# Mutating a nanobody against a bacterial reverse transcriptase-like protein

The target is a bacterial reverse transcriptase-like protein.

Target sequence: MTQLLIHTDGASRGNPGQAAYSFLVRKAGSIIKEDAGKLGIMTNNQAEYTALVHALEFALNTHPDADVIIHSDSELMVKQVQGEYKVKSEELKPLCFEARELISKMKGSVRLVHVRREQNKDADQLCNDALDDLR

Starting nanobody, numbered sequentially like the target: QVKLEESGGGLVQAGRSLRLSCAASEHISNFLYMGWFRQAPGKERESVAVIFSIGDSTSYADSVKGRFTISRDNAKKTLYLQMNSLKPEDTAVYYCAALDSRSGRGQSWGQGTQVTVSS

This is the structural model for those sequences.
Amino acid sequence: MTQLLIHTDGASRGNPGQAAYSFLVRKAGSIIKEDAGKLGIMTNNQAEYTALVHALEFALNTHPDADVIIHSDSELMVKQVQGEYKVKSEELKPLCFEARELISKMKGSVRLVHVRREQNKDADQLCNDALDDLR
Amino acid sequence: QVKLEESGGGLVQAGRSLRLSCAASEHISNFLYMGWFRQAPGKERESVAVIFSIGDSTSYADSVKGRFTISRDNAKKTLYLQMNSLKPEDTAVYYCAALDSRSGRGQSWGQGTQVTVSS
């Protein structure tokens, strides 16, 4: 019966360029986790997938029975993980595989939802803060 | 970025085995994944085998399942690919790759090692 609402974001300055990931987890209206970090040189899509994998790892490790809704402003990633788009990039295939493996290990449901950028601003700010080395 | 150096490639008869090694300049326990990719002449690079830090899960291309085994030795900072029952279509340059998810090291590639499988 536990539900987690998660927002993820990945960003790079250049493609590839200096990259960061972020995610936020809400449970019953309260933020229970914020995470962000620099990733080094990656593509935008690698950073988005890395954020998703980190969020899924958190959910699996802490609330494996929860129903999870993950929000991302990356339509490509959401549709690739859902199986609507093919993953043609060989460098993204391992990341998509790991995301799907983590989802399969959750005992509760996992749903990915594409949202507009303005509905993902908290995760975006965490990414930008990480890229700017803000404490 | 992490320096990755492959070794163990060569010319081998079909049906035989090779073991590739990839030495890393830094600890490998923190990578999101390490893996082997290959590129045959005139073809795009493809993923072959990947090992993930979380849960030690592995992924293999369909063409190598049951024949290839990826493994790692964190103490030696080394990734391995055991390649059994080699076929001519396994002929390619094999690249070691690592993706760091937290320490700012990003994506790293080795220079590649040639594997040639003769009939």

All structures and effects here come from computational prediction, so real binding may differ.

## 1. What do Y33F, I54R and Q107M do together?

The three mutations are predicted to be tolerated, scoring about level with the starting design, which remains the reference (the best design so far).

In CDR1, Phe33 keeps the tyrosine's contact with target Leu95 but loses Pro94. In CDR2, Ile54 rested against target Glu57, whereas Arg54 only grazes the target's Glu98 and Leu102. In CDR3, Met107 gives up the glutamine's hydrogen bonds to target Ile41 and Gln46. New hydrogen bonds elsewhere, including a backbone link from binder Gly104 to target Lys38, may offset these losses.

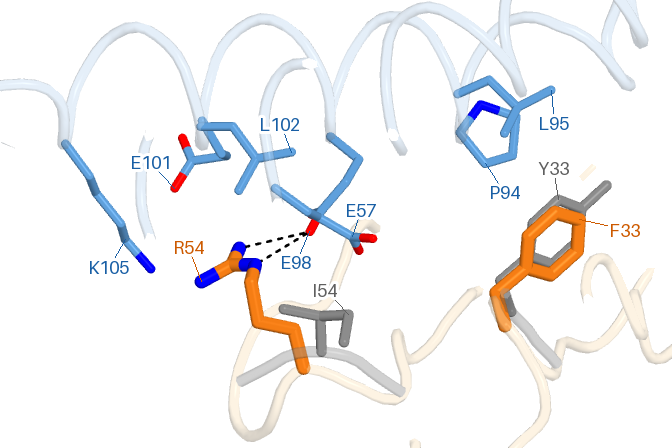
I54R and Y33F near target Glu57, Pro94, Leu95 and Glu98, with old side chains in gray, new ones in orange and target residues in blue. In every panel, a dashed line is a polar contact in that particular model; the text goes by what most predictions agree on, which may be fewer bonds.

## 2. How does Y33L compare?

Y33L makes no clear difference to predicted binding, and the reference stays. The nanobody does adopt another pose, however. Tyr33 lay against the target's helical Pro94 and Leu95, while Leu33 brushes its Leu39, Met42 and Thr50. The aromatic ring may help settle the original orientation.

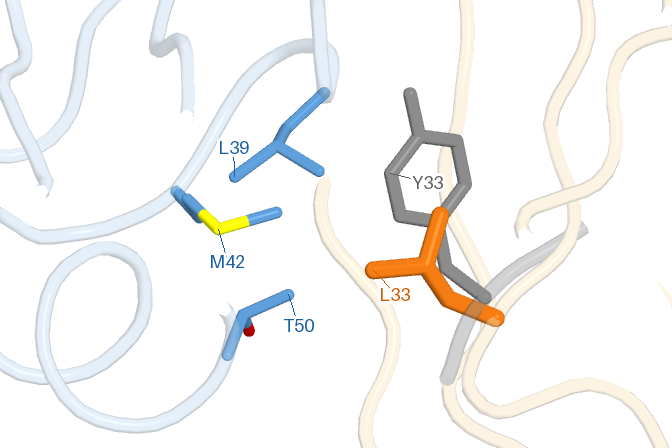
Y33L near target Leu39, Met42 and Thr50, with the old binder laid onto the new pose.

## 3. What is the effect of G106T?

G106T brings a large predicted loss. In the reference, CDR3's Gly106 makes a backbone-to-backbone hydrogen bond with Leu39 on a target strand. The threonine variant cannot be placed reliably on the target. Glycine takes little room and allows unusual backbone angles, so a branched side chain could upset this close pairing.

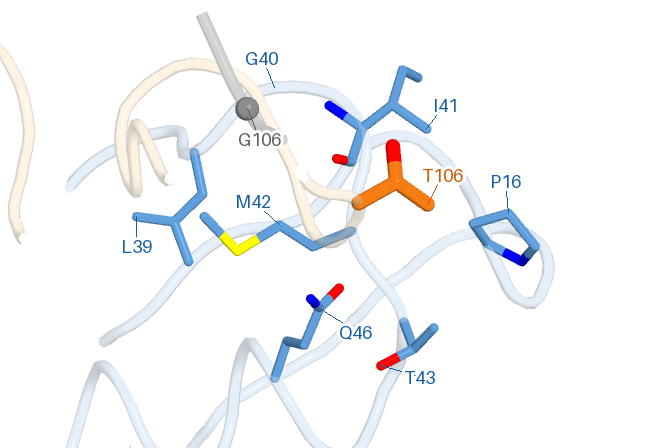
G106T beside target Leu39, Gly40 and Ile41, with the variant laid onto the reference pose.

## 4. What does G104H do to CDR3?

This mutation is computed to be strongly unfavorable. Binder Gly104 only skims the target's Lys38, Leu39 and Gly40, yet with histidine there, no dependable binding arrangement emerges. Such light contacts do not explain the loss. The loop may need glycine's flexibility or small size to lie along the strand.

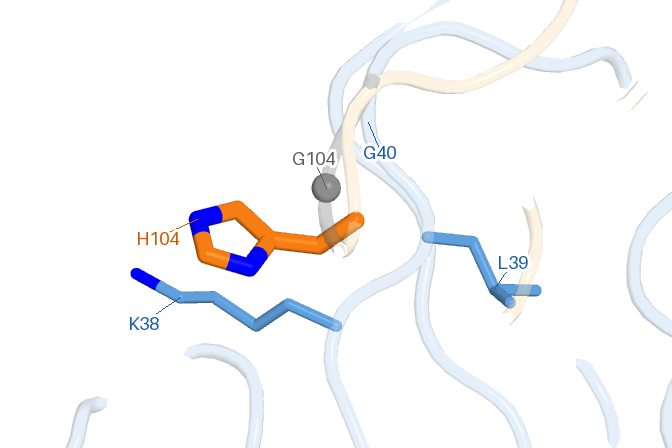
G104H beside target Lys38, Leu39 and Gly40.

## 5. How do F52N and S59T fare in CDR2?

The pair scores far below the reference. Binder Phe52 covered the target's helical Pro94, Phe97 and Glu98, and binder Ser59 also touched Phe97. The variant's position on the target is uncertain. A short, polar asparagine plausibly covers this patch poorly, though the threonine could also contribute.

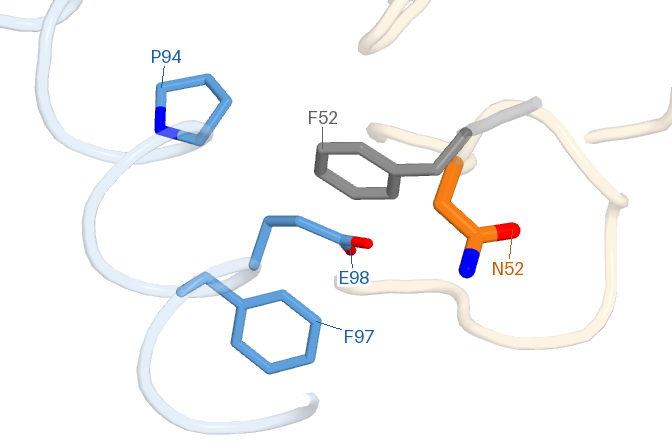
F52N facing target Pro94, Phe97 and Glu98.

## 6. What happens with G106Y?

G106Y is predicted to impair binding severely. The reference's backbone bond from Gly106 to target Leu39 gives way to a complex too uncertain to interpret. Both a small branched residue and a large aromatic one have now fared badly here, suggesting that the strand pairing leaves little room for a side chain.

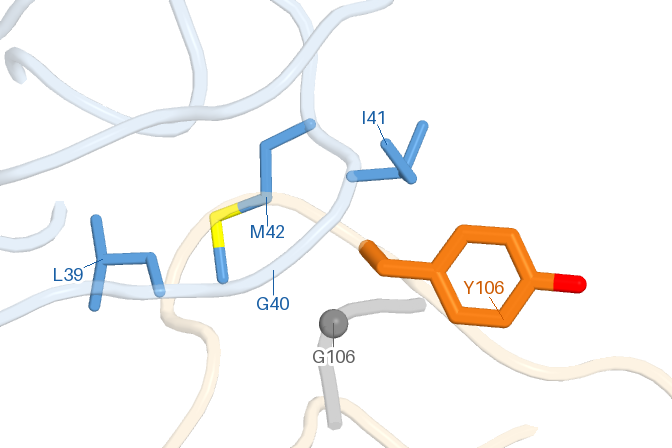
G106Y next to target Leu39 through Met42, with the variant laid onto the reference pose.

## 7. What comes of combining S57V, S103M and G104D?

A large predicted loss follows, with no trustworthy placement of the nanobody. Valine cannot make the side-chain hydrogen bond that CDR2's Ser57 offered target Glu98. In CDR3, Ser103 had no consistent contact, and aspartate replaces the glycine skirting the target's Lys38 to Gly40. Trial 4 makes G104D a suspect, but the three effects cannot be separated.

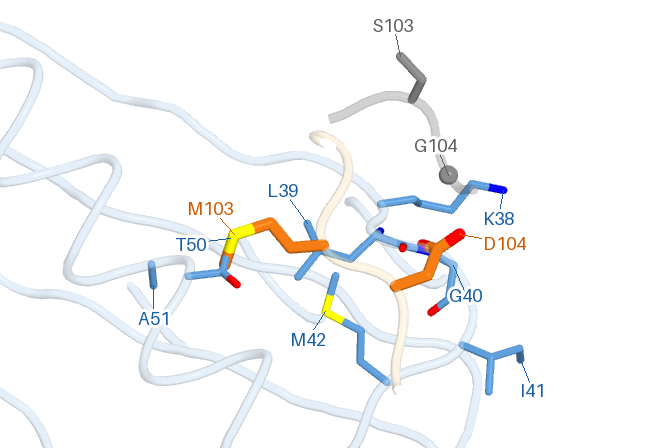
S103M and G104D near target Lys38 through Met42, with the variant laid onto the reference pose.

## 8. Where do S57P, R102F and G104A lead?

This set is predicted to be damaging, and it moves the nanobody to another surface.

Binder Ser57 had hydrogen-bonded to target Glu98, while Pro57 meets target Arg111. Binder Arg102 had touched and hydrogen-bonded to target His54, while Phe102 rests against the target's Glu118 and Lys121. Binder Ala104 leaves the original strand and hydrogen-bonds through its backbone to target Arg26 and Asp122. These new contacts apparently do not repay the loss of the old site.

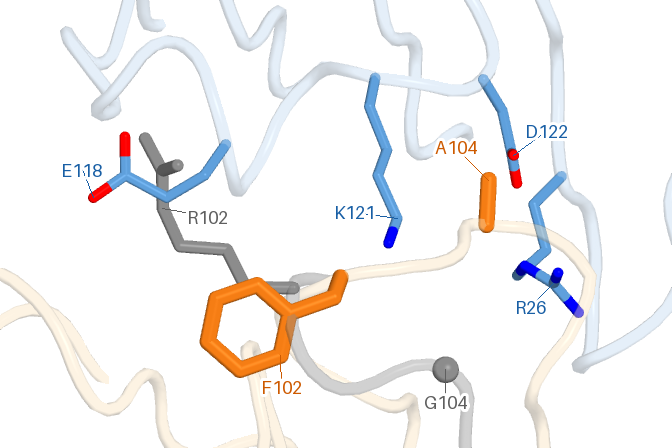
R102F and G104A near target Arg26, Glu118, Lys121 and Asp122, with the old binder laid onto the new pose.

## 9. What do R105H and G106M change?

Together they are computed to be highly unfavorable, leaving the binding mode unresolved. Binder Arg105 had only glancing contact with target Leu39 and Gly40, whereas Gly106 supplied the backbone bond to Leu39. Given trials 3 and 6, losing the glycine is the likelier cause, although R105H is not tested alone.

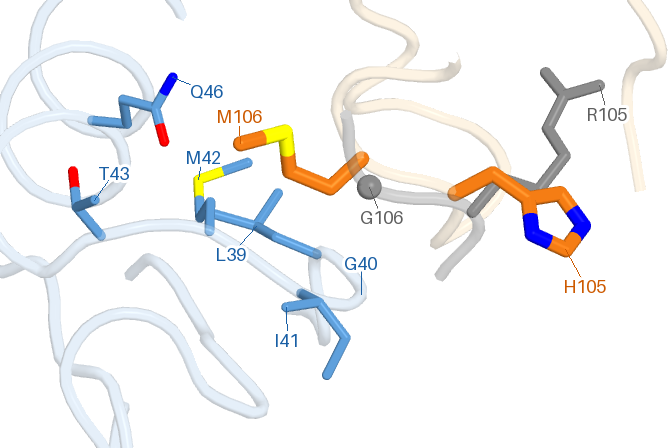
G106M and R105H alongside target Leu39 through Thr43 and Gln46.

## 10. How does the design respond to L32I and I54D?

It scores far below the reference and has no convincing fit to the target. CDR1's Leu32 lightly touched the target's Val53, Glu57 and Leu95, and CDR2's Ile54 leaned on that same Glu57. An aspartate would put two negative charges close together, so repulsion is a reasonable guess. Isoleucine's different branching at position 32 may matter too.

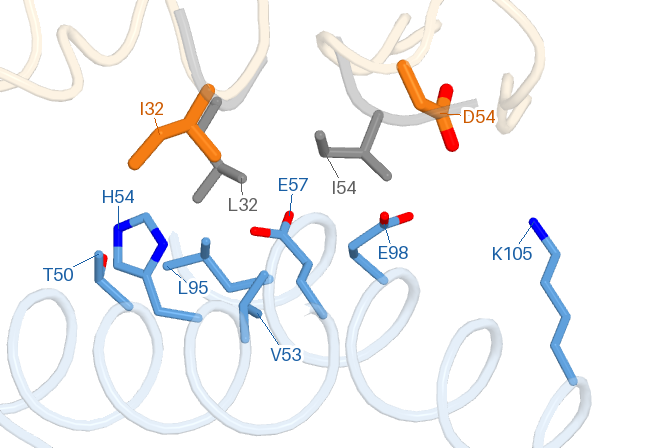
L32I and I54D near target Val53, His54, Glu57 and Leu95, with the variant laid onto the reference pose.

## 11. What is the result of F52R, R102G and G104A?

The combination is predicted to be very damaging, and its contacts cannot be read reliably. It replaces the binder's ring over target Pro94, Phe97 and Glu98, removes the arginine that engaged target His54, and adds a methyl group at binder position 104. Every variant lacking Gly104 has fared worse, so this result need not count against the other two mutations.

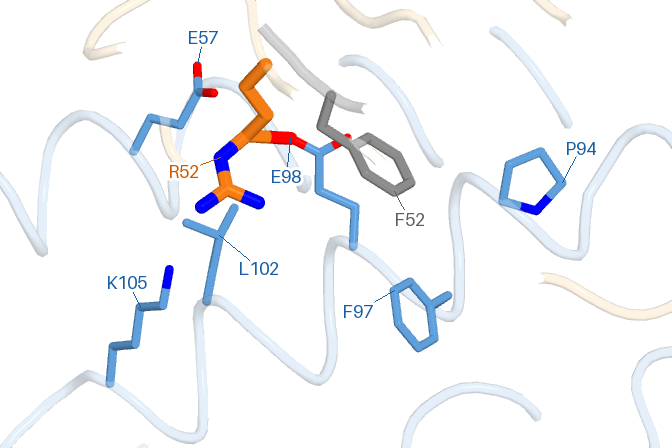
F52R near target Pro94, Phe97 and Glu98.

## 12. What does Q107M do alone?

Q107M yields a predicted gain, and this design becomes the reference.

Binder Gln107 had a backbone bond to target Ile41 and a hydrogen bond to target Gln46, while Met107 holds no consistent contact. Elsewhere, binder Ser101 gains a hydrogen bond to target His54, and binder Phe52 trades target Phe97 for Leu95. The binder's Tyr33 and Phe37 lose touch with target Pro94 and Glu90, respectively. These shifts do not clearly explain the gain.

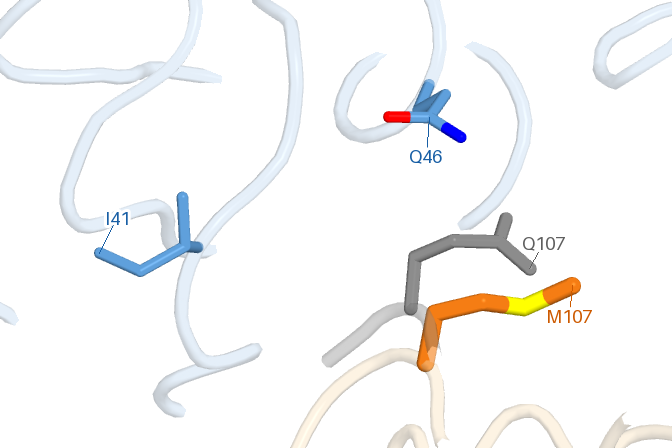
Q107M beside target Ile41 and Gln46.

## 13. How does R102Y play out?

R102Y is predicted to improve binding and joins Q107M in the new reference.

CDR3's Arg102 no longer had a stable partner after trial 12. Tyr102 lies against target His54 and hydrogen-bonds to target Glu57. Its ring and hydroxyl seem well matched to these neighbors on a helix, one aromatic and one acidic. That apparently outweighs the contacts that binder Tyr33 and Phe52 lose with target Leu95.

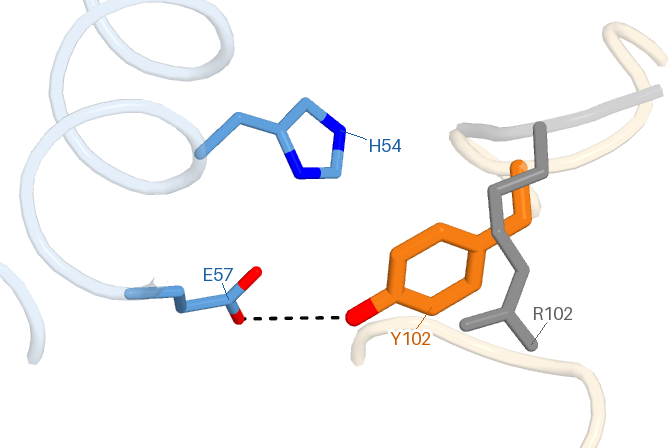
R102Y with target His54 and Glu57.

## 14. What do F52R, I54R and S101G do as a group?

The group is predicted to be advantageous, and all three mutations are carried forward.

Binder Arg52 keeps the phenylalanine's contacts with target Pro94 and Glu98, reaches Phe97, and forms salt bridges with the target's Glu98 and Glu101. Binder Arg54 turns the isoleucine's simple contact with target Glu57 into a salt bridge. In CDR3, Gly101 hydrogen-bonds to target His54 through its backbone, replacing the serine's bond. Binder Tyr33 also regains target Leu95 and bonds to the backbone of Glu91.

Matching the target's negative charge is a likely explanation, though no mutation is isolated. F52R and I54R appeared in trials 11 and 1 without a predicted gain, so the surrounding sequence seems to matter.

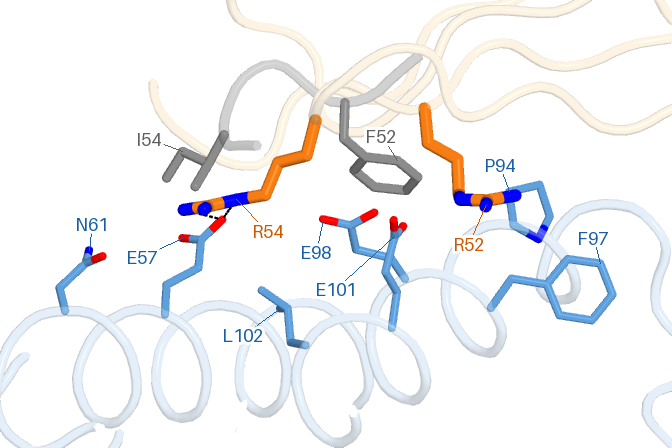
F52R and I54R facing target Glu57, Phe97, Glu98 and Glu101.

## 15. What follows from S57R and R105M?

This pair scores above the reference and is kept.

Binder Ser57, which by now hydrogen-bonds to target Glu101, becomes an arginine that forms a salt bridge with it. Binder Met105 grazes target Leu39 and Gly40, much as Arg105 grazed Leu39. The binder's Ser47 loses a hydrogen bond to target Glu90, and its Leu99 loses contact with target Gln46. The added charge pair is the more obvious source of the gain, but the mutations are only tested together.

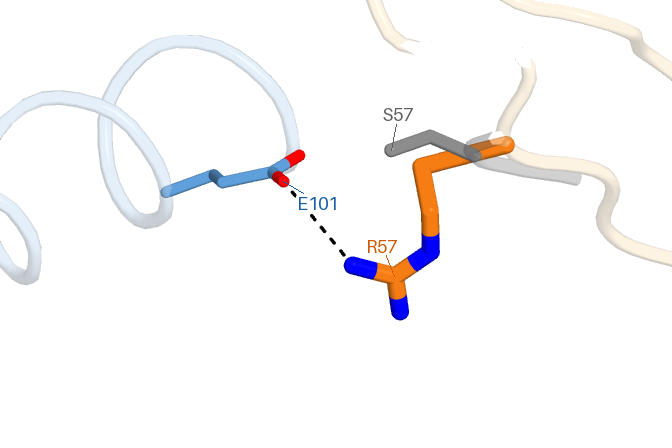
S57R beside target Glu101.

## The resulting design

The best design overall carries F52R, I54R, S57R, S101G, R102Y, R105M and Q107M. It shows a large predicted gain over the start, with a confidently modelled interface.

Final sequence: QVKLEESGGGLVQAGRSLRLSCAASEHISNFLYMGWFRQAPGKERESVAVIRSRGDRTSYADSVKGRFTISRDNAKKTLYLQMNSLKPEDTAVYYCAALDGYSGMGMSWGQGTQVTVSS

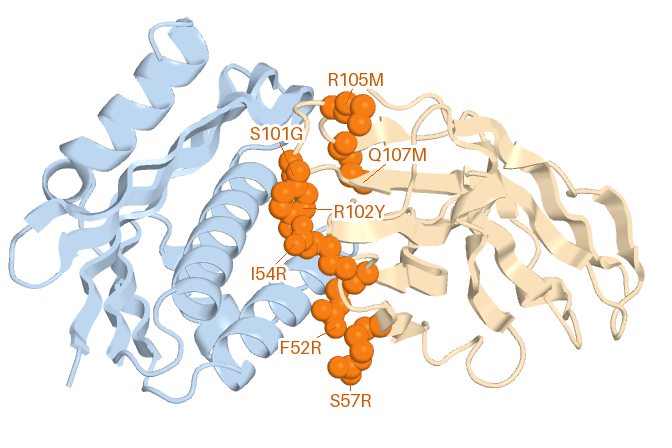
The final complex, with the target in pale blue, the binder in pale orange and side chains that differ from the start as orange spheres.

## What this target wants from a binder

The predictions favor long, positive side chains in CDR2. Binder Arg52 pairs with the target's Glu98 and Glu101, Arg54 with its Glu57, and Arg57 with its Glu101. In CDR3, they favor tyrosine at 102 against target His54 and Glu57, with Gly101 bonding to His54 through its backbone.

Nonpolar contacts support these polar ones. The binder's Leu32, Tyr33, Val50 and Leu99 together cover the target's Met42, Thr50, Pro94 and Leu95, while framework residues Phe37, Ser47 and Trp109 meet its Glu90 and Glu91 loop.

Along the target strand, the backbone appears to matter most. In the final model, binder Gly106 pairs with target Leu39, and Met107, the favored residue at its position, recovers the backbone bond to Ile41.

Above all, the predictions argue against replacing binder Gly104 or Gly106. More tentatively, since these mutations came with others, they disfavor an acidic residue at binder position 54 and a short polar one at 52.